Side-chain swaps in a nanobody against a bacterial DUF1905 domain-containing protein

Target sequence: MNPNYSLARFTAILQKSTEKRGWTYVIWPESASFFGTRARVKVRASAEGEVFEGSFMPLGDGNHKLPLKGNFLELIEKEVGDQVSISILERLDTGPTCDIS

Starting nanobody, numbered sequentially along the chain: DVQLVESGGGLVQPGGSLRLSCAASGRSISDYAMGWFRQAPGKEREFVVAISKGGTTIDAVSLEGRFTISRDNAKNTVYLQINSLRPEDTAVYYCASLRNGPFNQYRVPGSYDYWGQGTLVTVSS

Every structure and outcome here comes from computational prediction, not from measurement.

Trial 1. Is T57Q predicted to make a stronger binder, a weaker binder, or no change? Prediction: A stronger binder. In the binder's CDR2, T57 makes a backbone-to-backbone hydrogen bond and a further hydrogen bond with target R9. Glutamine keeps the backbone pairing and trades the other bond for close contact with the arginine, while binder F67 gains a backbone hydrogen bond to R9. The longer side chain may fit better alongside the arginine. The T57Q design becomes the reference, the running best on which new swaps are made.

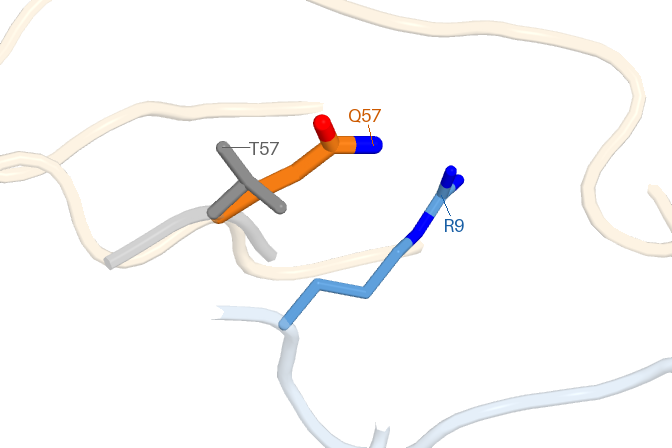
T57Q beside target R9, with the old side chain in gray, the new one in orange and the target's residues in blue. Here and below, any dashes link polar atoms that lie close in one sampled model; the description keeps to bonds found in a majority of the models.

Trial 2. Is F103N expected to make the binder–target association less stable? Prediction: Yes, far less stable. The ring of binder F103, in CDR3, rests against target E30, S33 and F34, whereas the small, polar asparagine finds no lasting contact. Binder D59 and E64 pick up contacts along target Y5 to L7, but these apparently cannot replace the ring. The reference keeps F103.

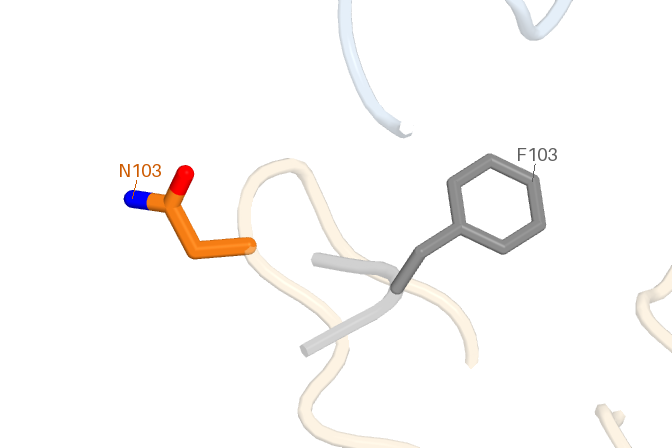
F103N, with the old binder laid onto the new pose and no target residue near enough to be drawn.

Trial 3. Does the modelled binder bind the target better with S52T? Prediction: No, worse. Binder S52, in CDR2, hydrogen-bonds to target E30. Threonine preserves that bond and also presses against the glutamate. Its extra methyl group may disturb the local fit, although no lost contact accounts for the decline. Serine stays.

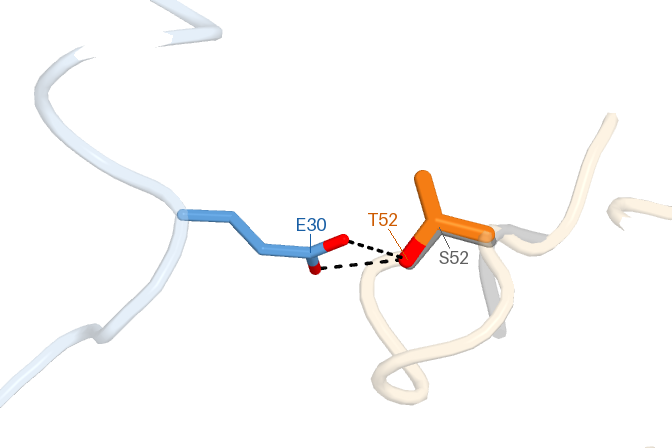
S52T beside target E30.

Trial 4. In which direction does T56D shift predicted affinity? Prediction: Sharply downward. Binder T56, in CDR2, hydrogen-bonds to target W28 and E30 and also lies against W28. With aspartate, no reliable bound arrangement emerges, so the new contacts cannot be read. Aspartate lacks threonine's hydroxyl donor and methyl group, and its negative charge is plausibly an added burden near E30. The swap is dropped.

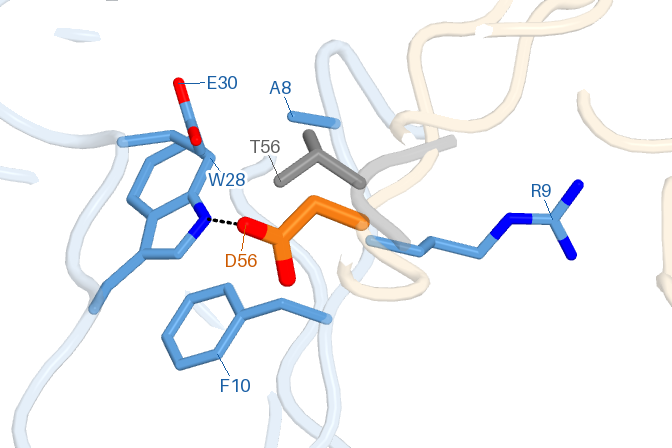
T56D with target A8, R9, F10, W28 and E30.

Trial 5. Does G54S belong under stronger, weaker or unchanged predicted binding? Prediction: Weaker. Binder G54, in CDR2, only grazes target E30. Serine forms a hydrogen bond to it, and binder D59 gains contact with target S6 and a backbone pairing with target L7. These gains do not explain the result. Perhaps the loop needs a backbone shape that glycine adopts most easily. The reference retains glycine.

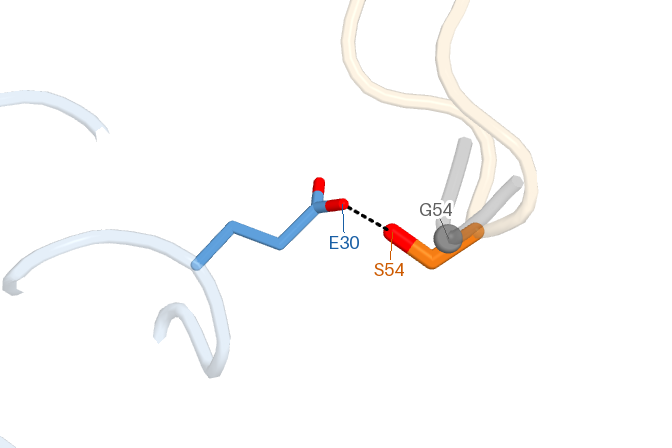
G54S next to target E30.

Trial 6. Does F103I destabilize the computed complex? Prediction: Yes, the association becomes less stable. Of the three target residues that the phenylalanine touches, isoleucine reaches only F34, giving up E30 and S33. Binder D59 again pairs with the backbone of target L7. The setback is smaller than with asparagine, which suggests that hydrophobic character helps but cannot stand in for a broad, flat ring. F103 remains.

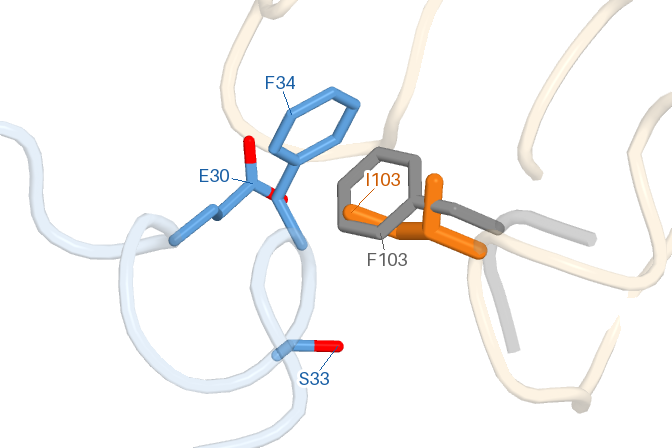
F103I with target E30, S33 and F34.

Trial 7. Is binding predicted to improve with S52N? Prediction: No, it is far worse. Asparagine hydrogen-bonds to target E30 just as serine does, and binder T68 gains a hydrogen bond to target R9. The contacts leave so large a drop unexplained. As with threonine, keeping the bond to E30 is not enough, and its exact geometry may matter. The reference is unchanged.

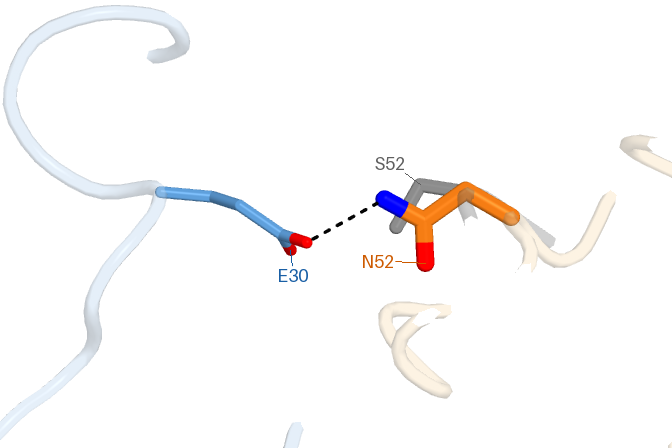
S52N beside target E30.

Trial 8. Which way is T56Y expected to move affinity? Prediction: Steeply downward. Threonine's hydrogen bonds and close fit at target W28 and E30 give way to a complex that cannot be modelled with confidence. Tyrosine also has a hydroxyl, but carries it at the far end of a large ring, probably out of position for the same bonds. T56 is kept.

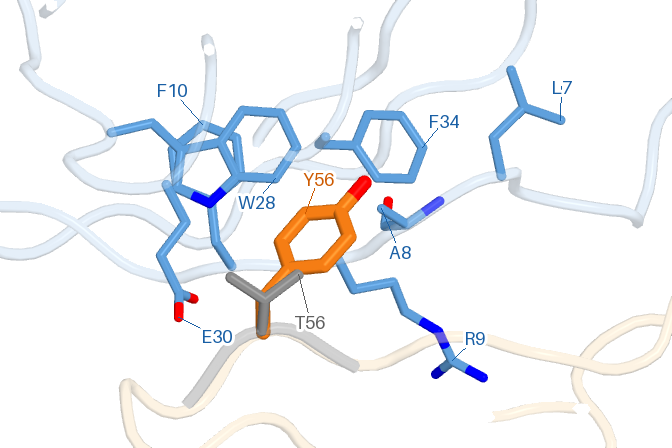
T56Y laid onto the earlier design's pose, with target residues including R9, W28, E30 and F34.

Trial 9. Is the predicted result of N100G a stronger binder, a weaker one, or no change? Prediction: Essentially no change. Binder N100 lies in CDR3 but has no persistent contact with the target, and neither does glycine in its place. Removing this side chain seems to cost the interface little and offer it little. The reference keeps N100.

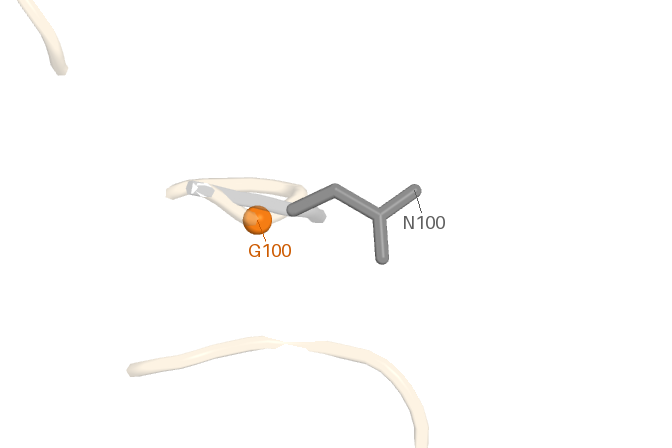
N100G, with no target residue close enough to be drawn.

Trial 10. Does T56A make the modelled association less stable? Prediction: Yes, much less stable. Alanine still touches target W28 but loses the hydrogen bonds to both W28 and E30. Since it adds neither bulk nor charge, this swap is the clearest sign that threonine's hydrogen bonding matters in its own right. It is not carried forward.

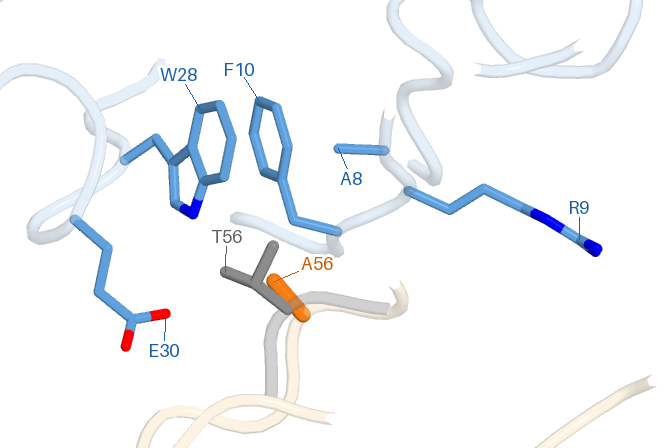
T56A with target A8, R9, F10, W28 and E30.

Trial 11. Should the binder be expected to bind better with F103P? Prediction: No, far worse. Proline stays in contact with target S33 and F34 but loses E30. It touches more of the patch than isoleucine does and still fares worse, so the contacts are only part of the story. Its small ring offers less surface than phenylalanine's, and its constrained backbone may distort CDR3. Phenylalanine stays.

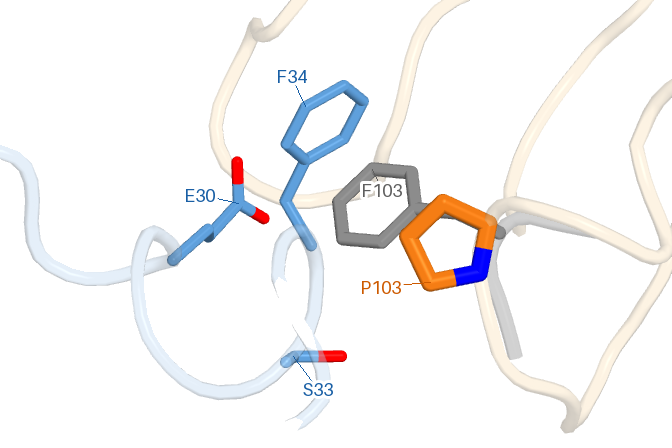
F103P with target E30, S33 and F34.

Trial 12. In which direction does S52Y shift computed affinity? Prediction: Downward. Tyrosine gives up serine's hydrogen bond to target E30 and instead leans on target E30 and S33. Binder F103 loses its contacts with those same two residues, while binder T56 gains a backbone hydrogen bond to E30. The new ring appears to compete with F103 for one patch. Still, the drop is smaller than with asparagine, so size alone does not order the outcomes here. S52 remains.

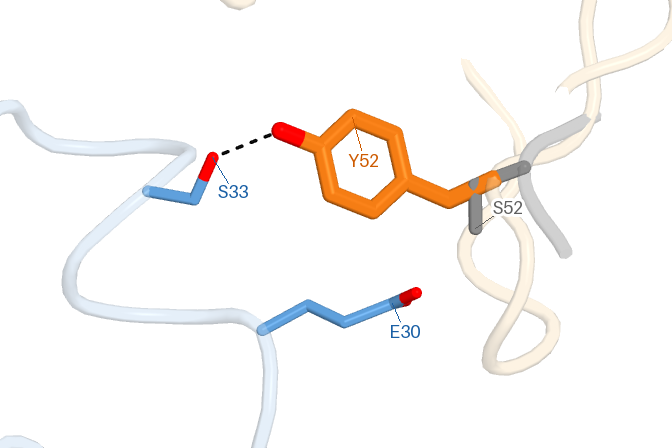
S52Y with target E30 and S33.

Trial 13. Is predicted binding with T56H stronger, weaker or unchanged? Prediction: Much weaker. Where threonine holds target W28 and E30, histidine leaves the binder without a dependable placement on the target. Histidine can form hydrogen bonds, but its ring probably cannot make them from the position of threonine's compact hydroxyl. The swap is set aside.

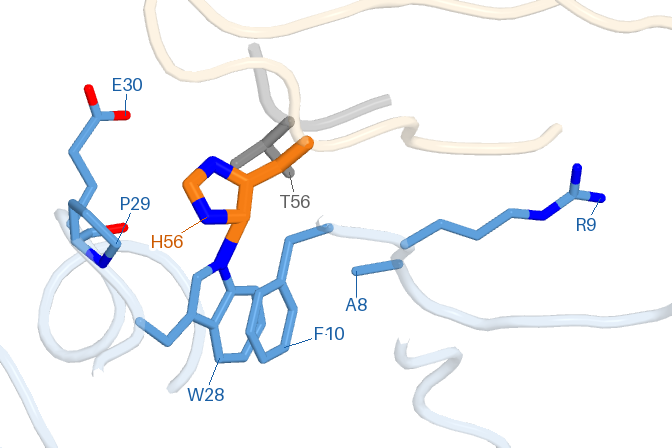
T56H with target residues including R9, W28, P29 and E30.

Trial 14. Is G54D expected to destabilize the association? Prediction: Yes, severely. In place of glycine's light touch, aspartate presses against target E30 and brings two negative charges close together. Serine is also unfavorable here, so losing glycine may carry a cost of its own, with repulsion likely adding to it. The reference keeps G54.

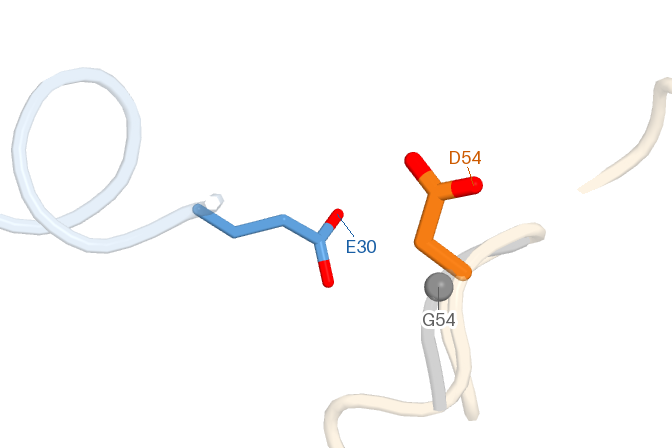
G54D next to target E30.

Trial 15. Does Q57I give better predicted binding? Prediction: No, about the same. Like glutamine, isoleucine pairs with the backbone of target R9 and lies against that residue. The backbone hydrogen bond from binder F67 to R9 disappears at no evident cost, suggesting that neither this bond nor glutamine's amide is essential. Q57 stays in the reference.

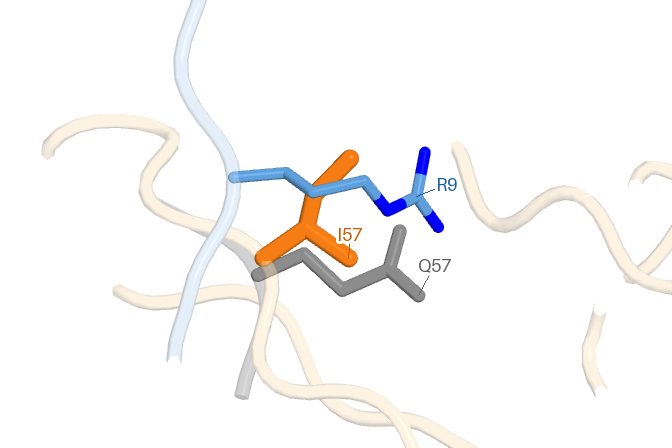
Q57I beside target R9.

Trial 16. Which way does Q57Y move modelled affinity? Prediction: Far downward. Tyrosine keeps the backbone pairing and close contact with target R9, and binder F67 loses its bond to that arginine. These are the same contacts seen with isoleucine, so they do not explain the difference. The rigid aromatic ring may simply be harder to accommodate. Glutamine is retained.

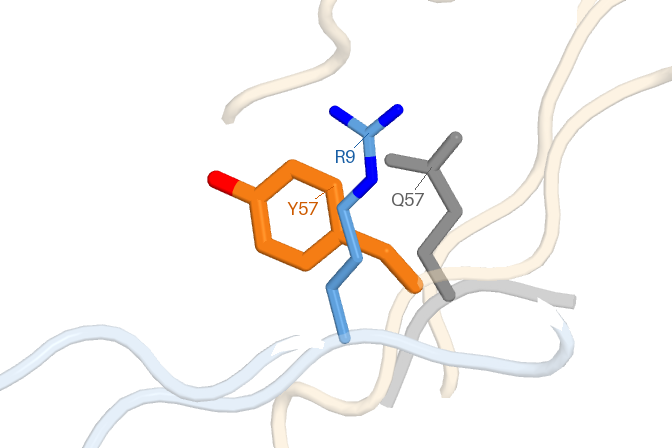
Q57Y beside target R9.

Trial 17. Is T56I predicted to strengthen binding, weaken it, or leave it alone? Prediction: It weakens binding greatly. Isoleucine shares threonine's branched shape but has no hydroxyl to offer target W28 and E30, and the resulting complex is too uncertain to interpret. Together with the other swaps here, this suggests a need for both small size and a well-placed hydroxyl. T56 stays.

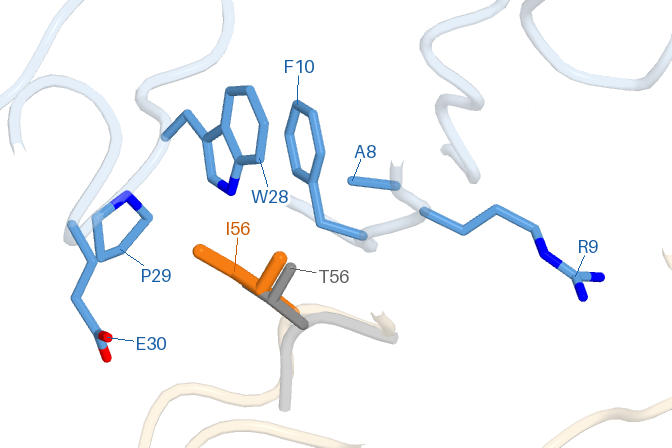
T56I with target residues including R9, W28, P29 and E30.

Trial 18. Does D59I make the computed association less stable? Prediction: No, it becomes more stable. In the reference, binder D59 in CDR2 hydrogen-bonds to target S6 and forms a salt bridge with target R9. Isoleucine gives up both, pairs with the backbone of target L7, and nestles against L7 and R9. The binder shifts on the target: its framework residue V61 now pairs with the backbone of target Y5 and touches target S6, while binder F67 loses its bond to R9. Longer backbone pairing and added nonpolar contact plausibly outweigh the salt bridge. This design becomes the reference.

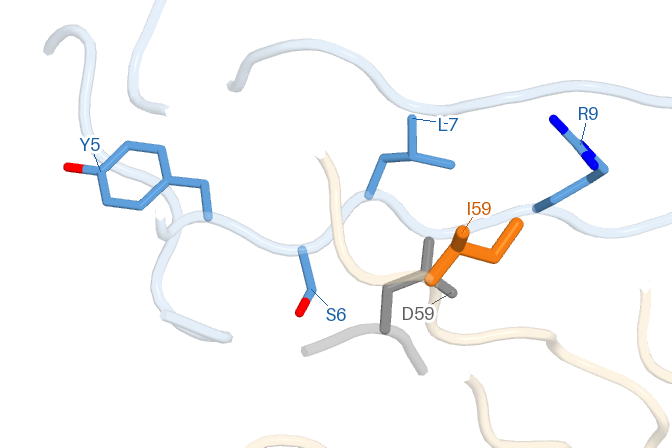
D59I with target Y5, S6, L7 and R9.

The best design overall carries T57Q and D59I. It is predicted to bind better than the starting nanobody, and its interface is modelled with confidence.

Final sequence: DVQLVESGGGLVQPGGSLRLSCAASGRSISDYAMGWFRQAPGKEREFVVAISKGGTQIIAVSLEGRFTISRDNAKNTVYLQINSLRPEDTAVYYCASLRNGPFNQYRVPGSYDYWGQGTLVTVSS

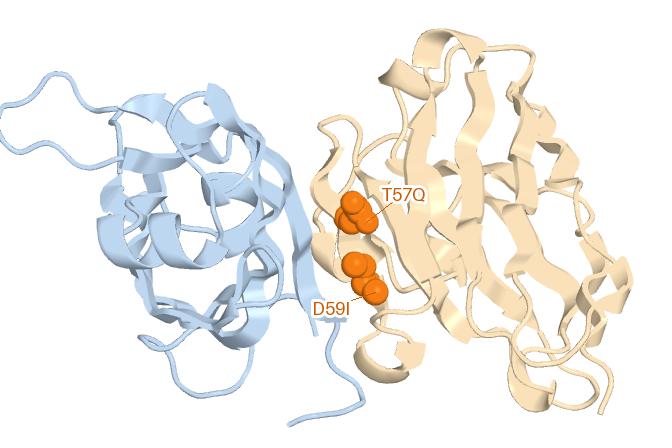
The whole final complex, with the target in pale blue, the binder in pale orange and the side chains that differ from the start as orange spheres.

The predictions favor a binder that runs along the target's N-terminal strand, with binder Q57, I59 and V61 pairing backbone to backbone with target R9, L7 and Y5. Glutamine or isoleucine suits binder position 57, and nonpolar isoleucine is preferred to aspartate at 59. Binder I58 lies against target A8 and F34, V61 against target P3, Y5 and S6, and E64 against target L7, though no alternatives are tested at these three positions.

Around target W28 and E30, the predictions favor the small residues already in the binder: serine at 52 to hydrogen-bond to E30, glycine at 54, whose backbone bonds to E30 in the final design, and threonine at 56 to engage both W28 and E30. At binder position 103 they favor phenylalanine's broad ring over target E30, S33 and F34.

They argue against a negative charge near target E30, larger side chains at binder positions 52 and 54, tyrosine at 57, and every tested replacement for T56 or F103. An extra hydrogen bond does not guarantee better predicted binding to this target, and a salt bridge can be worth trading for a closer fit along its strand.